# Reading a nanobody interface on an NTF2-family protein

The target is a nuclear transport factor 2 family protein from Actinomycetes, possibly one domain of a longer chain.

Target sequence: MYDELELKAVALEYTRCINAGDLDGLLALFAENVRFEDPVGSRPIHGKAAVRERLADAVRGRVHETPGQIVAAHDGRHIAIPVTILIDDPEDPGGRRMKINIVSVCRFDRTRRIDDVRAFWGRTDVSFVETSTPEPAKETS

The binder is a nanobody, a single antibody domain that touches its target mainly through three loops, CDR1, CDR2 and CDR3.

Starting nanobody: QVQLVESGGGLVQAGGSLRLSCAASGSIRNILEMGWYRQAPGKQRELVAAILVLDFETYADSVKGRFTLSRDNAKNTVYLQMNSLKPEDTAVYYCNVQIENDYWGQGTQVTVSS

Predicted structure:
């Protein structure tokens, strides 16, 4: 079991790495046998190679993650991370970007490596944002 | 703005297969989700299979392993391959595309006889 602050520090390092596009730093945080379900309800991917591909796609999409308040479970093994991501829509390059509100639950193995990720988000948690000017207000109802 | 043309429904014996198609046209940008819903008589419409943003696929538990969703981006077409059909799959199947608003097809009947 690891101290709760140590587990939270791993989440902050993940955030630093993904925002910097540091794939090697990211993969160092995962167990070899990691299970990665993102979003929950989709087909999980398994192993570092598959996770590297997923995270490389996110980096190509210019992902930016902004974490909220990270919480740690009393069991010394789980954290929950509210995060907002901003990422390109691959179907609309150069257009509006996607903003996604996510809560991720991460589990750690006995070597302080992430061995399970469950990212909770769905269609109601996605919005498309403009790059410079808010969309003009529609008539109030 | 967005028109959906569904095809591929019909009558099939249990254990058989059907392939549904939904071709989307019009102002197609920033797709949040596209896929298939179904509604049996006296029941609420339920999700069957969908592709969420970033190509994440989801399936209803009742169809996992039997139904496969696929997409042809060049044709703006989504397909539902339905294998090992059961009588409980009998429903009207609706294509759905969600951008800021939901867009729905007219529905295609799928009937599975025992």
């Amino acid at each position: 079991m690891y101290d709760e602050l140590e587990l939270k520090a791993v989440a902050l390092e993940y955030t630093r790495c993904i925002n910097a596009g540091d794939l090697d730093g990211l993969l160092a945080l995962f167990a070899e046998n990691v299970r990665f379900e993102d979003p929950v309800g989709s087909r999980p991917i398994h192993g570092k190679a598959a996770v590297r591909e997923r995270l490389a796609d996110a980096v190509r999409g210019r992902v930016h993650e902004t974490p909220g308040q990270i919480v740690a479970a009393h069991d010394g093994r789980h954290i929950a991370i509210p995060v907002t991501i901003l990422i390109d829509d691959p179907e609309d390059p150069g257009g509006r970007r996607m903003k996604i509100n996510i809560v991720s639950v991460c589990r750690f193995d006995r070597t302080r490596r992430i061995d399970d990720v469950r990212a909770f988000w769905g269609r109601t948690d996605v919005s498309f944002v403009e790059t410079s000017t808010p969309e003009p207000a529609k008539e109030t109802s | 703005q967005v028109q959906l043309v569904e095809s591929g429904g019909g009558l099939v014996q249990a254990g058989g297969s059907l392939r549904l198609s939904c071709a989307a046209s019009g102002s197609i940008r920033n797709i949040l989700e596209m896929g298939w819903y179904r509604q049996a008589p006296g029941k609420q419409r339920e999700l069957v299979a969908a592709i969420l943003v970033l190509d994440f696929e989801t399936y209803a538990d009742s169809v996992k392993g039997r139904f496969t969703l696929s997409r042809d981006n060049a044709k703006n077409t989504v397909y539902l391959q339905m294998n090992s059909l059961k009588p409980e799959d009998t429903a009207v199947y609706y294509c759905n595309v969600q951008i800021e608003n939901d867009y729905w097809g007219q529905g295609t009947q799928v009937t599975v006889s025992s």

Numbering runs straight along each chain, not by an antibody scheme. Structures and binding outcomes alike are computed here, not measured, so experiments could disagree.

## The site

The target offers a nonpolar surface built from M98, V126 and F128 on its strands and W121 on a loop. Around it lie charged groups: acidic D89, E91 and D92, and basic R96 and R123. A further loop, D38 to S42, borders the site.

In the starting design, CDR1 supplies R29, N30, L32 and E33, CDR2 supplies L52 to F56, and CDR3 supplies Q98 and E100. This design is the first reference. Each variant is compared with the reference of the moment, and replaces it only if predicted to bind better.

## Where CDR1 and CDR2 meet the target

The first variant combines R29H, L52E and L54K. In the reference, R29 forms a salt bridge with the target's D92, L52 lies against W121 and R123, and L54 against P90 and M98. Once all three replacements are introduced, the binder becomes a weaker binder, by prediction, and the reference stands. The model gives no reliable placement for the new side chains. A likely reason is that charge at 52 and 54 sits poorly against nonpolar W121 and M98.

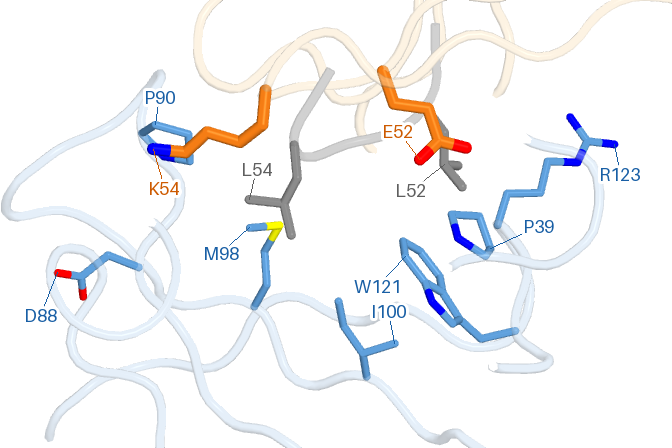
L52E and L54K laid onto the earlier design's pose, near the target's P90, M98, W121 and R123, with old side chains gray, new ones orange and target residues blue. The close-ups each come from a single predicted structure, whose polar contacts are dashed; the text follows the consensus of the predictions, so the two can differ.

Next come N30I and L52A. N30 hydrogen-bonds to the target's D89, D92 and R96 and rests on F128; L52 keeps the contacts just described. Together, N30I and L52A are predicted to weaken binding to the target, so the reference is unchanged. No dependable pose emerges, but isoleucine cannot hydrogen-bond through its side chain, which probably costs something among these polar partners.

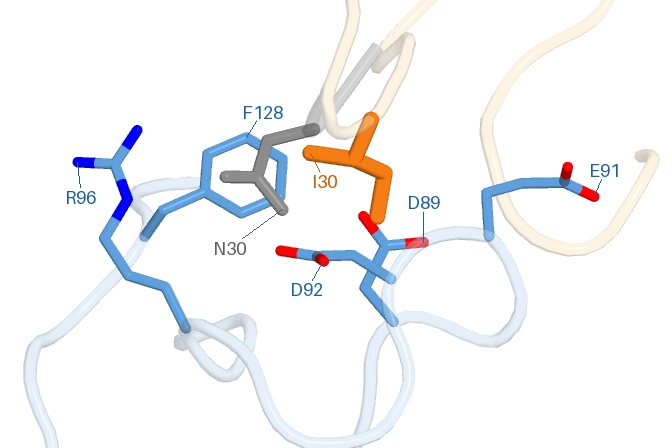
N30I laid onto the earlier design's pose, near the target's D89, D92, R96 and F128.

The third variant carries V53A and Q98E. V53 nestles against the target's M98, W121 and V126, while Q98 hydrogen-bonds to R123. Set against the reference, this variant is predicted to be a weaker binder, and is set aside. Its contacts cannot be read with confidence. Alanine's smaller nonpolar surface may contribute, though the effect of Q98E is not separated from it.

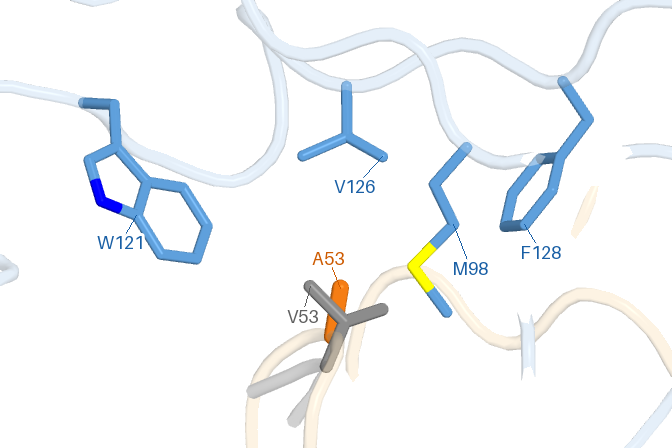
V53A near the target's M98, W121, V126 and F128.

I31V, L54I and D102E follow. I31 only grazes the target's D89 and F128, D102 only grazes R123, and L54 has the fuller contact, with P90 and M98. Once these three conservative replacements are introduced, the model expects a weaker binder, and the reference remains. With no trustworthy pose, the contacts do not explain why such similar side chains cost binding.

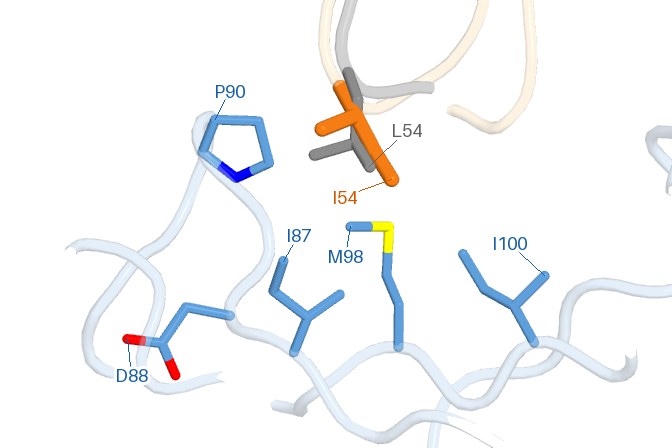
L54I near the target's I87, P90, M98 and I100.

## The CDR1 tip

L32I is a single replacement. L32 sits in CDR1 and leans on the target's V126. L32I is predicted to strengthen binding to the target, and this variant becomes the new reference. I32 now touches R123 and F128 as well as V126, and the binder's Y37 and N96 each gain a hydrogen bond to R123, while F56 loses its contact with D38. Isoleucine is as nonpolar as leucine but differently shaped, and that shape probably suits this spot better.

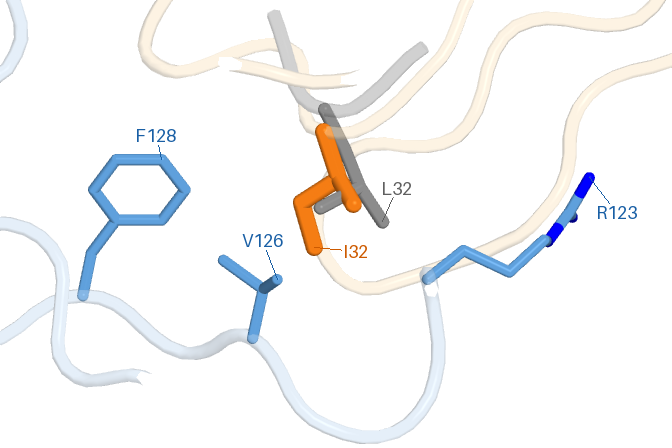
L32I near the target's R123, V126 and F128.

I31R and V53T are tried on this new reference. I31 brushes the target's F128, and V53 packs against M98, W121 and V126. Set against the reference, the variant is predicted to be an equivalent binder, so nothing is carried forward. R31 forms a salt bridge with E91, and T53 keeps all three of valine's contacts. Perhaps the new charge pairing is offset by placing a more polar side chain at 53, but the pair cannot be pulled apart.

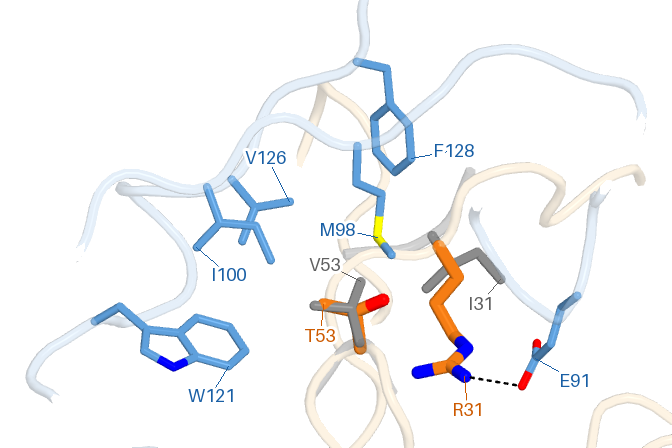
I31R and V53T near the target's E91, M98, W121 and V126.

N30S is tested alone. N30 hydrogen-bonds to the target's D89, D92 and R96 and touches F128. Once N30S is introduced, the binder becomes a weaker binder in the model, and N30 stays. S30 keeps F128 and the hydrogen bond to R96 but loses those to D89 and D92, and the binder's R29 now lies near the like-charged R96. The shorter side chain probably reaches too few partners.

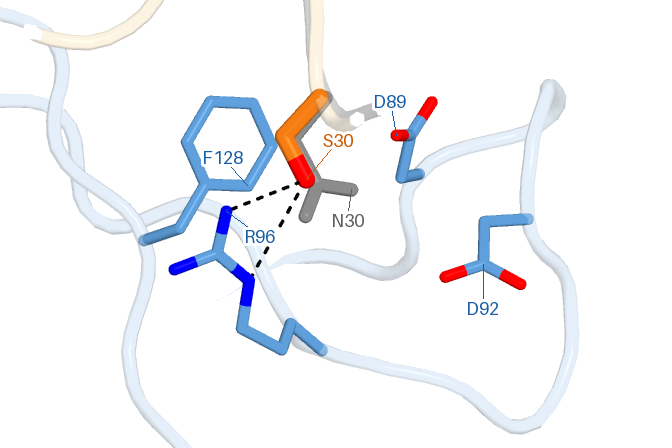
N30S near the target's D89, D92, R96 and F128.

## The charged and polar edges

D55M and D102Q come together. D55, in CDR2, sits close to the target's E91, which has the same charge; D102, in CDR3, now forms a salt bridge with R123. The two replacements are predicted to strengthen binding to the target, and both are carried into a new reference. M55 makes no lasting contact and Q102 merely grazes R123. Y37 loses its hydrogen bond to R123, L52 gains G122, and L54 trades P90 and M98 for E91. Relief of the repulsion between D55 and E91 may be what helps, though neither replacement is tested alone.

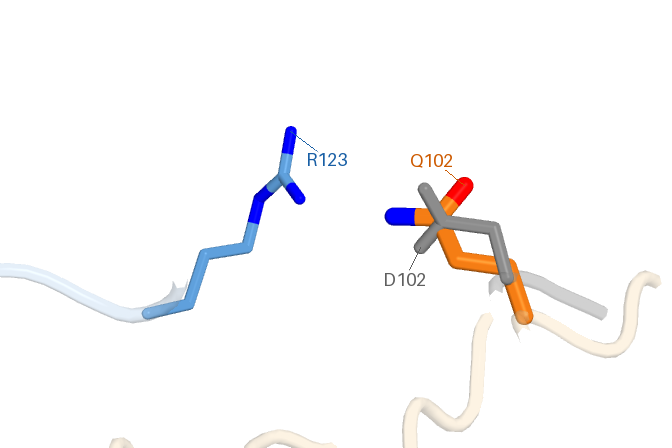
D102Q near the target's R123.

N30D returns to position 30, paired with L54I. In the current reference N30 hydrogen-bonds to the target's D89 and touches F128, and L54 touches E91. Set against the reference, this variant is predicted to be a far weaker binder, and is dropped. The new pose is unreliable, but a negative charge near D89 and D92 would be expected to repel. The share due to L54I is unknown.

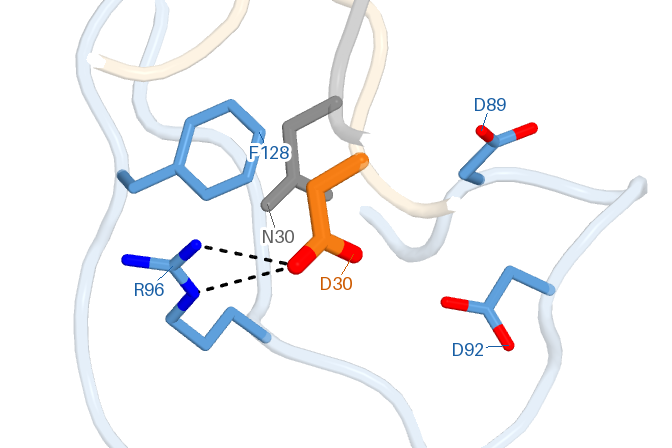
N30D near the target's D89, D92, R96 and F128.

I31L, L52Y and T58D are next. I31 and T58 make only marginal contact, with D89 and F128 and with G41 respectively, while L52 packs against the target's W121, G122 and R123. Once the three are introduced, the binder is predicted to become a much weaker binder, and the reference holds. Without a credible pose, the loss cannot be assigned to any one of them.

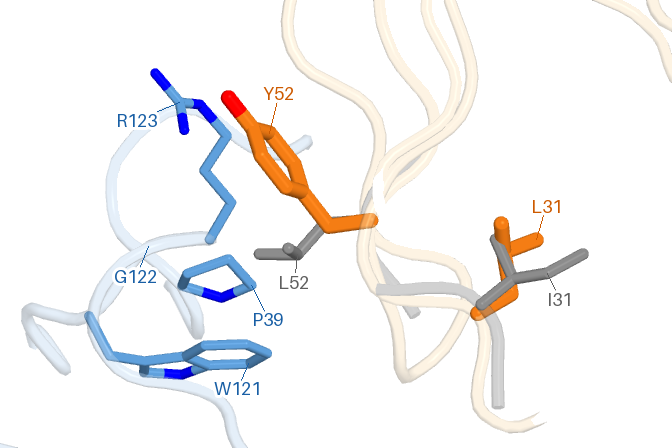
I31L and L52Y laid onto the earlier design's pose, near the target's P39, W121, G122 and R123.

R29Y, L52R and L54E change three contact residues at once. R29 is paired with the target's D92, L52 touches W121, G122 and R123, and L54 touches E91. The trio is predicted to weaken binding to the target by a large margin, so none is kept. The placement is again uncertain. Like charges offer a plausible reason: R52 would face R123, and E54 would face E91.

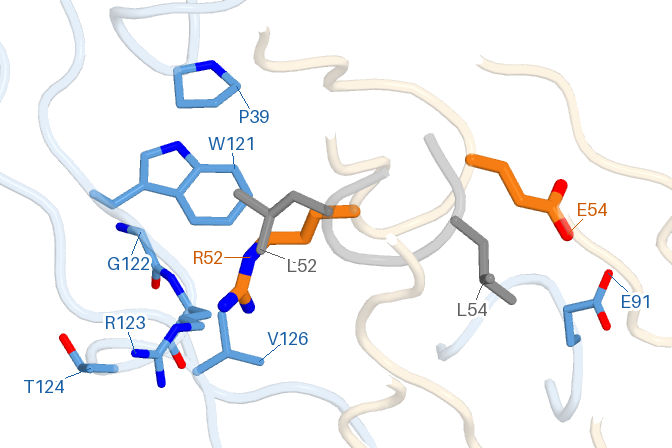
L52R and L54E laid onto the earlier design's pose, near the target's E91, W121, G122 and R123.

## Aromatic contacts and bulk

N30Y, I31V and F56W enlarge two side chains and trim one. N30 holds a hydrogen bond to the target's D89 and touches F128, I31 is marginal, and F56 packs against P39, W121 and the target's own R54. Set against the reference, the variant is predicted to be a far weaker binder, and is not adopted. Y30 touches R96 and F128 but no longer hydrogen-bonds to D89, W56 keeps its old contacts and adds D38, and L54 swaps E91 for M98. The lost hydrogen bond may matter, but the contacts alone do not account for so large a drop.

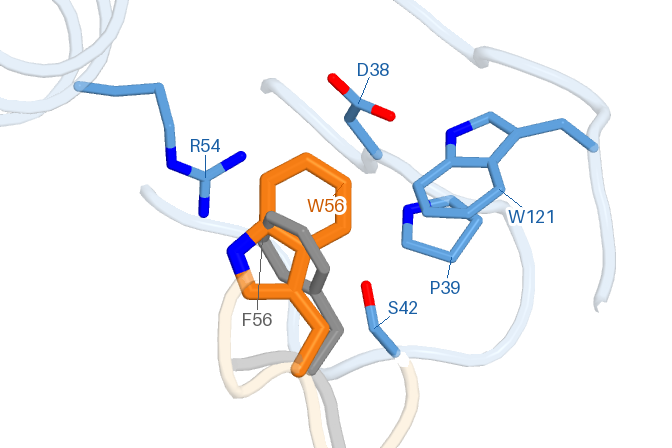
F56W near the target's D38, P39, R54 and W121.

I32Y tests position 32 by itself. I32 packs against the target's R123, V126 and F128. Once I32Y is introduced, the model expects a much weaker binder, and isoleucine remains. There is no dependable pose to inspect, but tyrosine is larger and carries a polar hydroxyl, so it probably fits this nonpolar contact badly.

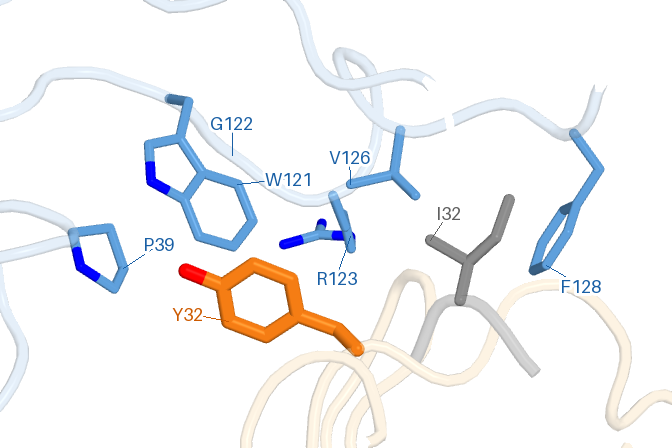
I32Y near the target's W121, R123, V126 and F128.

L54F, F56L and E100S are combined. L54 touches the target's E91, F56 touches P39, R54 and W121, and E100 forms a salt bridge with R96. Together they are predicted to weaken binding to the target, and the reference is retained. F54 reaches P90, M98, I100 and W121, yet L56 loses R54, S100 makes no lasting contact, L52 loses G122 and V53 loses V126. Extra contact at one position does not guarantee a gain, and the cost cannot be assigned to one replacement.

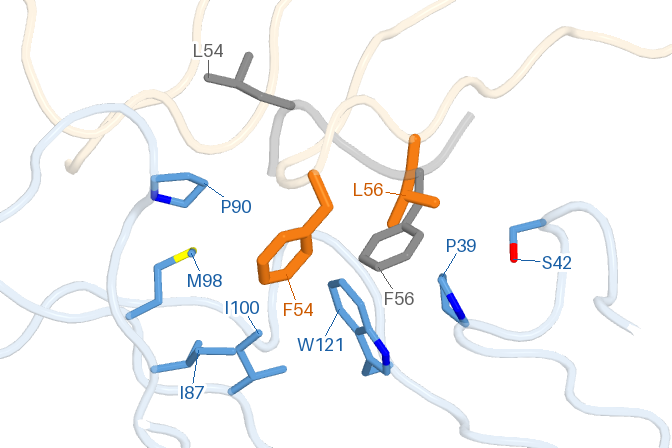
L54F and F56L near the target's P39, P90, M98 and W121.

R29L and E57W complete this group. R29 makes the salt bridge with the target's D92; E57 only skims G41 and S42. Set against the reference, this variant is predicted to be a far weaker binder, and R29 and E57 stay. The new pose is not reliable. Leucine has no charge to pair with D92, a probable part of the loss, while the effect of E57W remains unseparated.

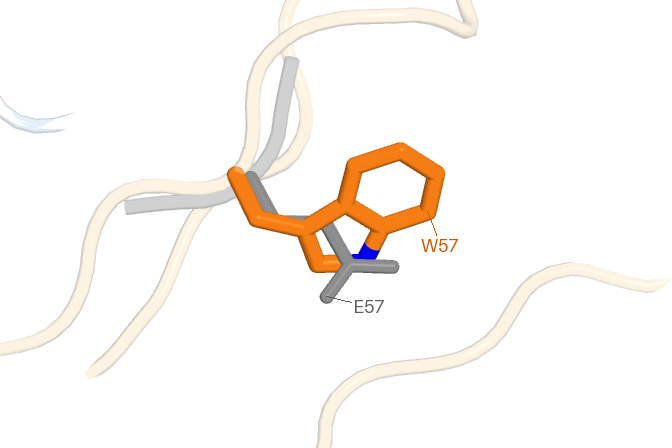
E57W laid onto the earlier design's pose, with no target residue close enough to be drawn.

## The CDR2 face

L52F, F56I and T58M reshape CDR2. L52 touches the target's W121, G122 and R123, F56 touches P39, R54 and W121, and T58 brushes G41. Once the three are introduced, the binder is predicted to become a tighter binder, and all three enter the new reference. F52 adds P39 and V126, I56 keeps P39 and W121, and M58 packs against P39, G41 and S42. L54 regains P90 and M98 but leaves E91, while Q98 loses its hydrogen bond to R123 and E100 its salt bridge with R96. The broader nonpolar contact probably outweighs these losses, as a joint effect.

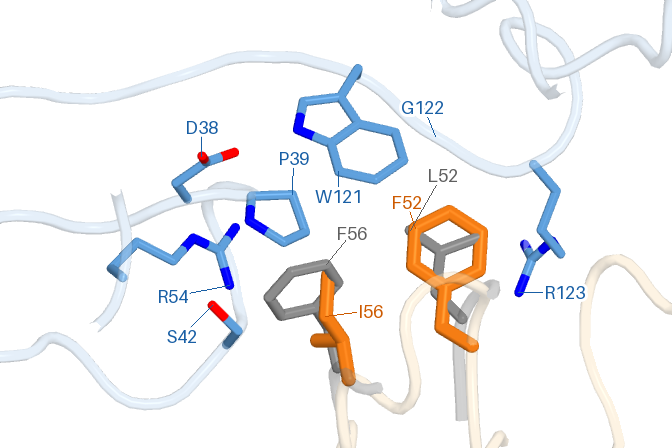
L52F and F56I near the target's P39, R54, W121 and R123.

F52L, I56H and M58V revisit the same three positions. In the reference, F52 spans the target's P39, W121, G122, R123 and V126, I56 covers P39 and W121, and M58 covers P39, G41 and S42. The trio is predicted to weaken binding to the target greatly, so the reference keeps F52, I56 and M58. L52 loses P39 and V126, and V58 only grazes the loop. The side chain of H56 hydrogen-bonds to the backbone of D38, and Q98 and E100 recover their polar contacts, but E33 loses its salt bridge with R123. Reduced nonpolar contact is a likely cause, shared among the three.

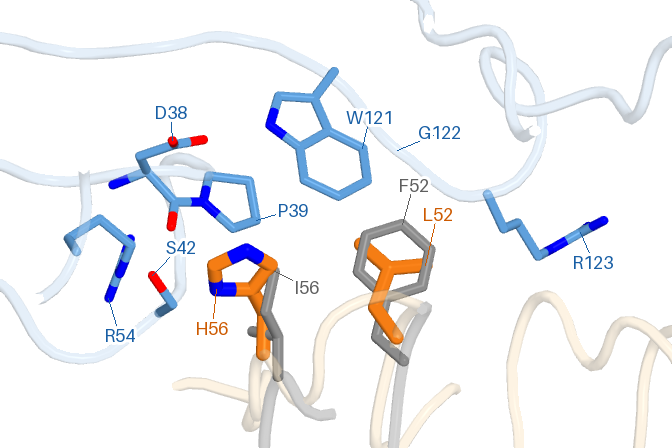
F52L and I56H near the target's D38, P39, W121 and R123.

L54N stands alone. L54 packs against the target's I87, P90 and M98. Set against the reference, the L54N variant is predicted to be a far weaker binder, and leucine stays. N54 hydrogen-bonds to D89 and touches E91 instead, M55 picks up P90, and M58 loses P39. A polar side chain probably cannot replace leucine's nonpolar contact here.

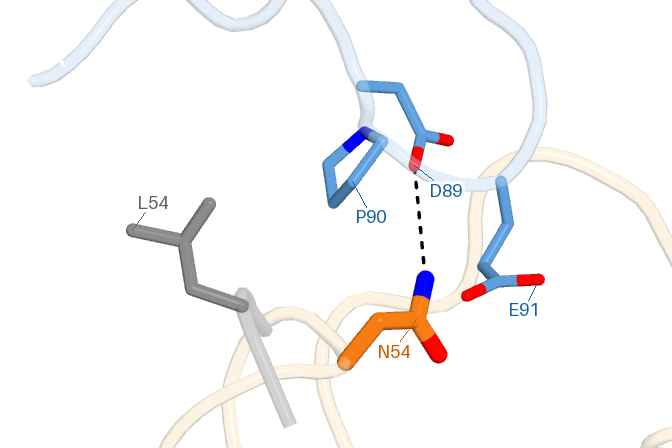
L54N near the target's D89, P90 and E91, with the old binder laid onto the new pose.

## The final design

The best design is the last reference, which carries L32I, L52F, D55M, F56I, T58M and D102Q. It is predicted to bind far better than the starting nanobody.

Final nanobody: QVQLVESGGGLVQAGGSLRLSCAASGSIRNIIEMGWYRQAPGKQRELVAAIFVLMIEMYADSVKGRFTLSRDNAKNTVYLQMNSLKPEDTAVYYCNVQIENQYWGQGTQVTVSS

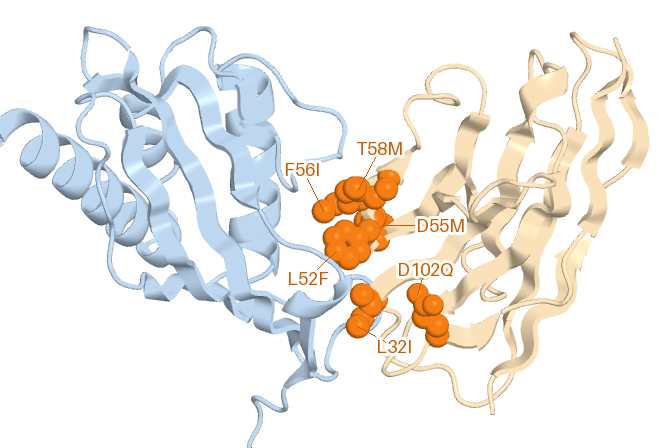
The whole final complex, with the target pale blue, the binder pale orange and the side chains that differ from the start as orange spheres.

## What this target wants from a binder

The predictions favor a nonpolar core ringed by well-placed polar groups. Position 32 wants isoleucine: it beats leucine, and tyrosine fails badly, each tested alone. Position 54 wants leucine. Asparagine alone is costly, and isoleucine, phenylalanine, lysine and glutamate all appear only in weaker combinations. Valine at 53 is a sound choice; threonine appears in an equivalent pair, alanine in a weaker one.

Phenylalanine at 52, isoleucine at 56 and methionine at 58 are favored as a set, covering W121 and the loop around P39. Their separate shares are unknown.

At the rim, position 30 wants asparagine, able to hydrogen-bond among D89, D92 and R96; serine alone is weaker. Arginine at 29 suits D92, and every variant that removes it is weaker, though always alongside other changes. E33 pairs with R123 and is never varied.

What to avoid is charge at 52 or 54, and probably acidic side chains near D89, E91 and D92. Exchanging D55 and D102 for uncharged residues helps as a pair. Finally, a new contact is not a gain in itself: several variants add one and are still predicted to bind less well.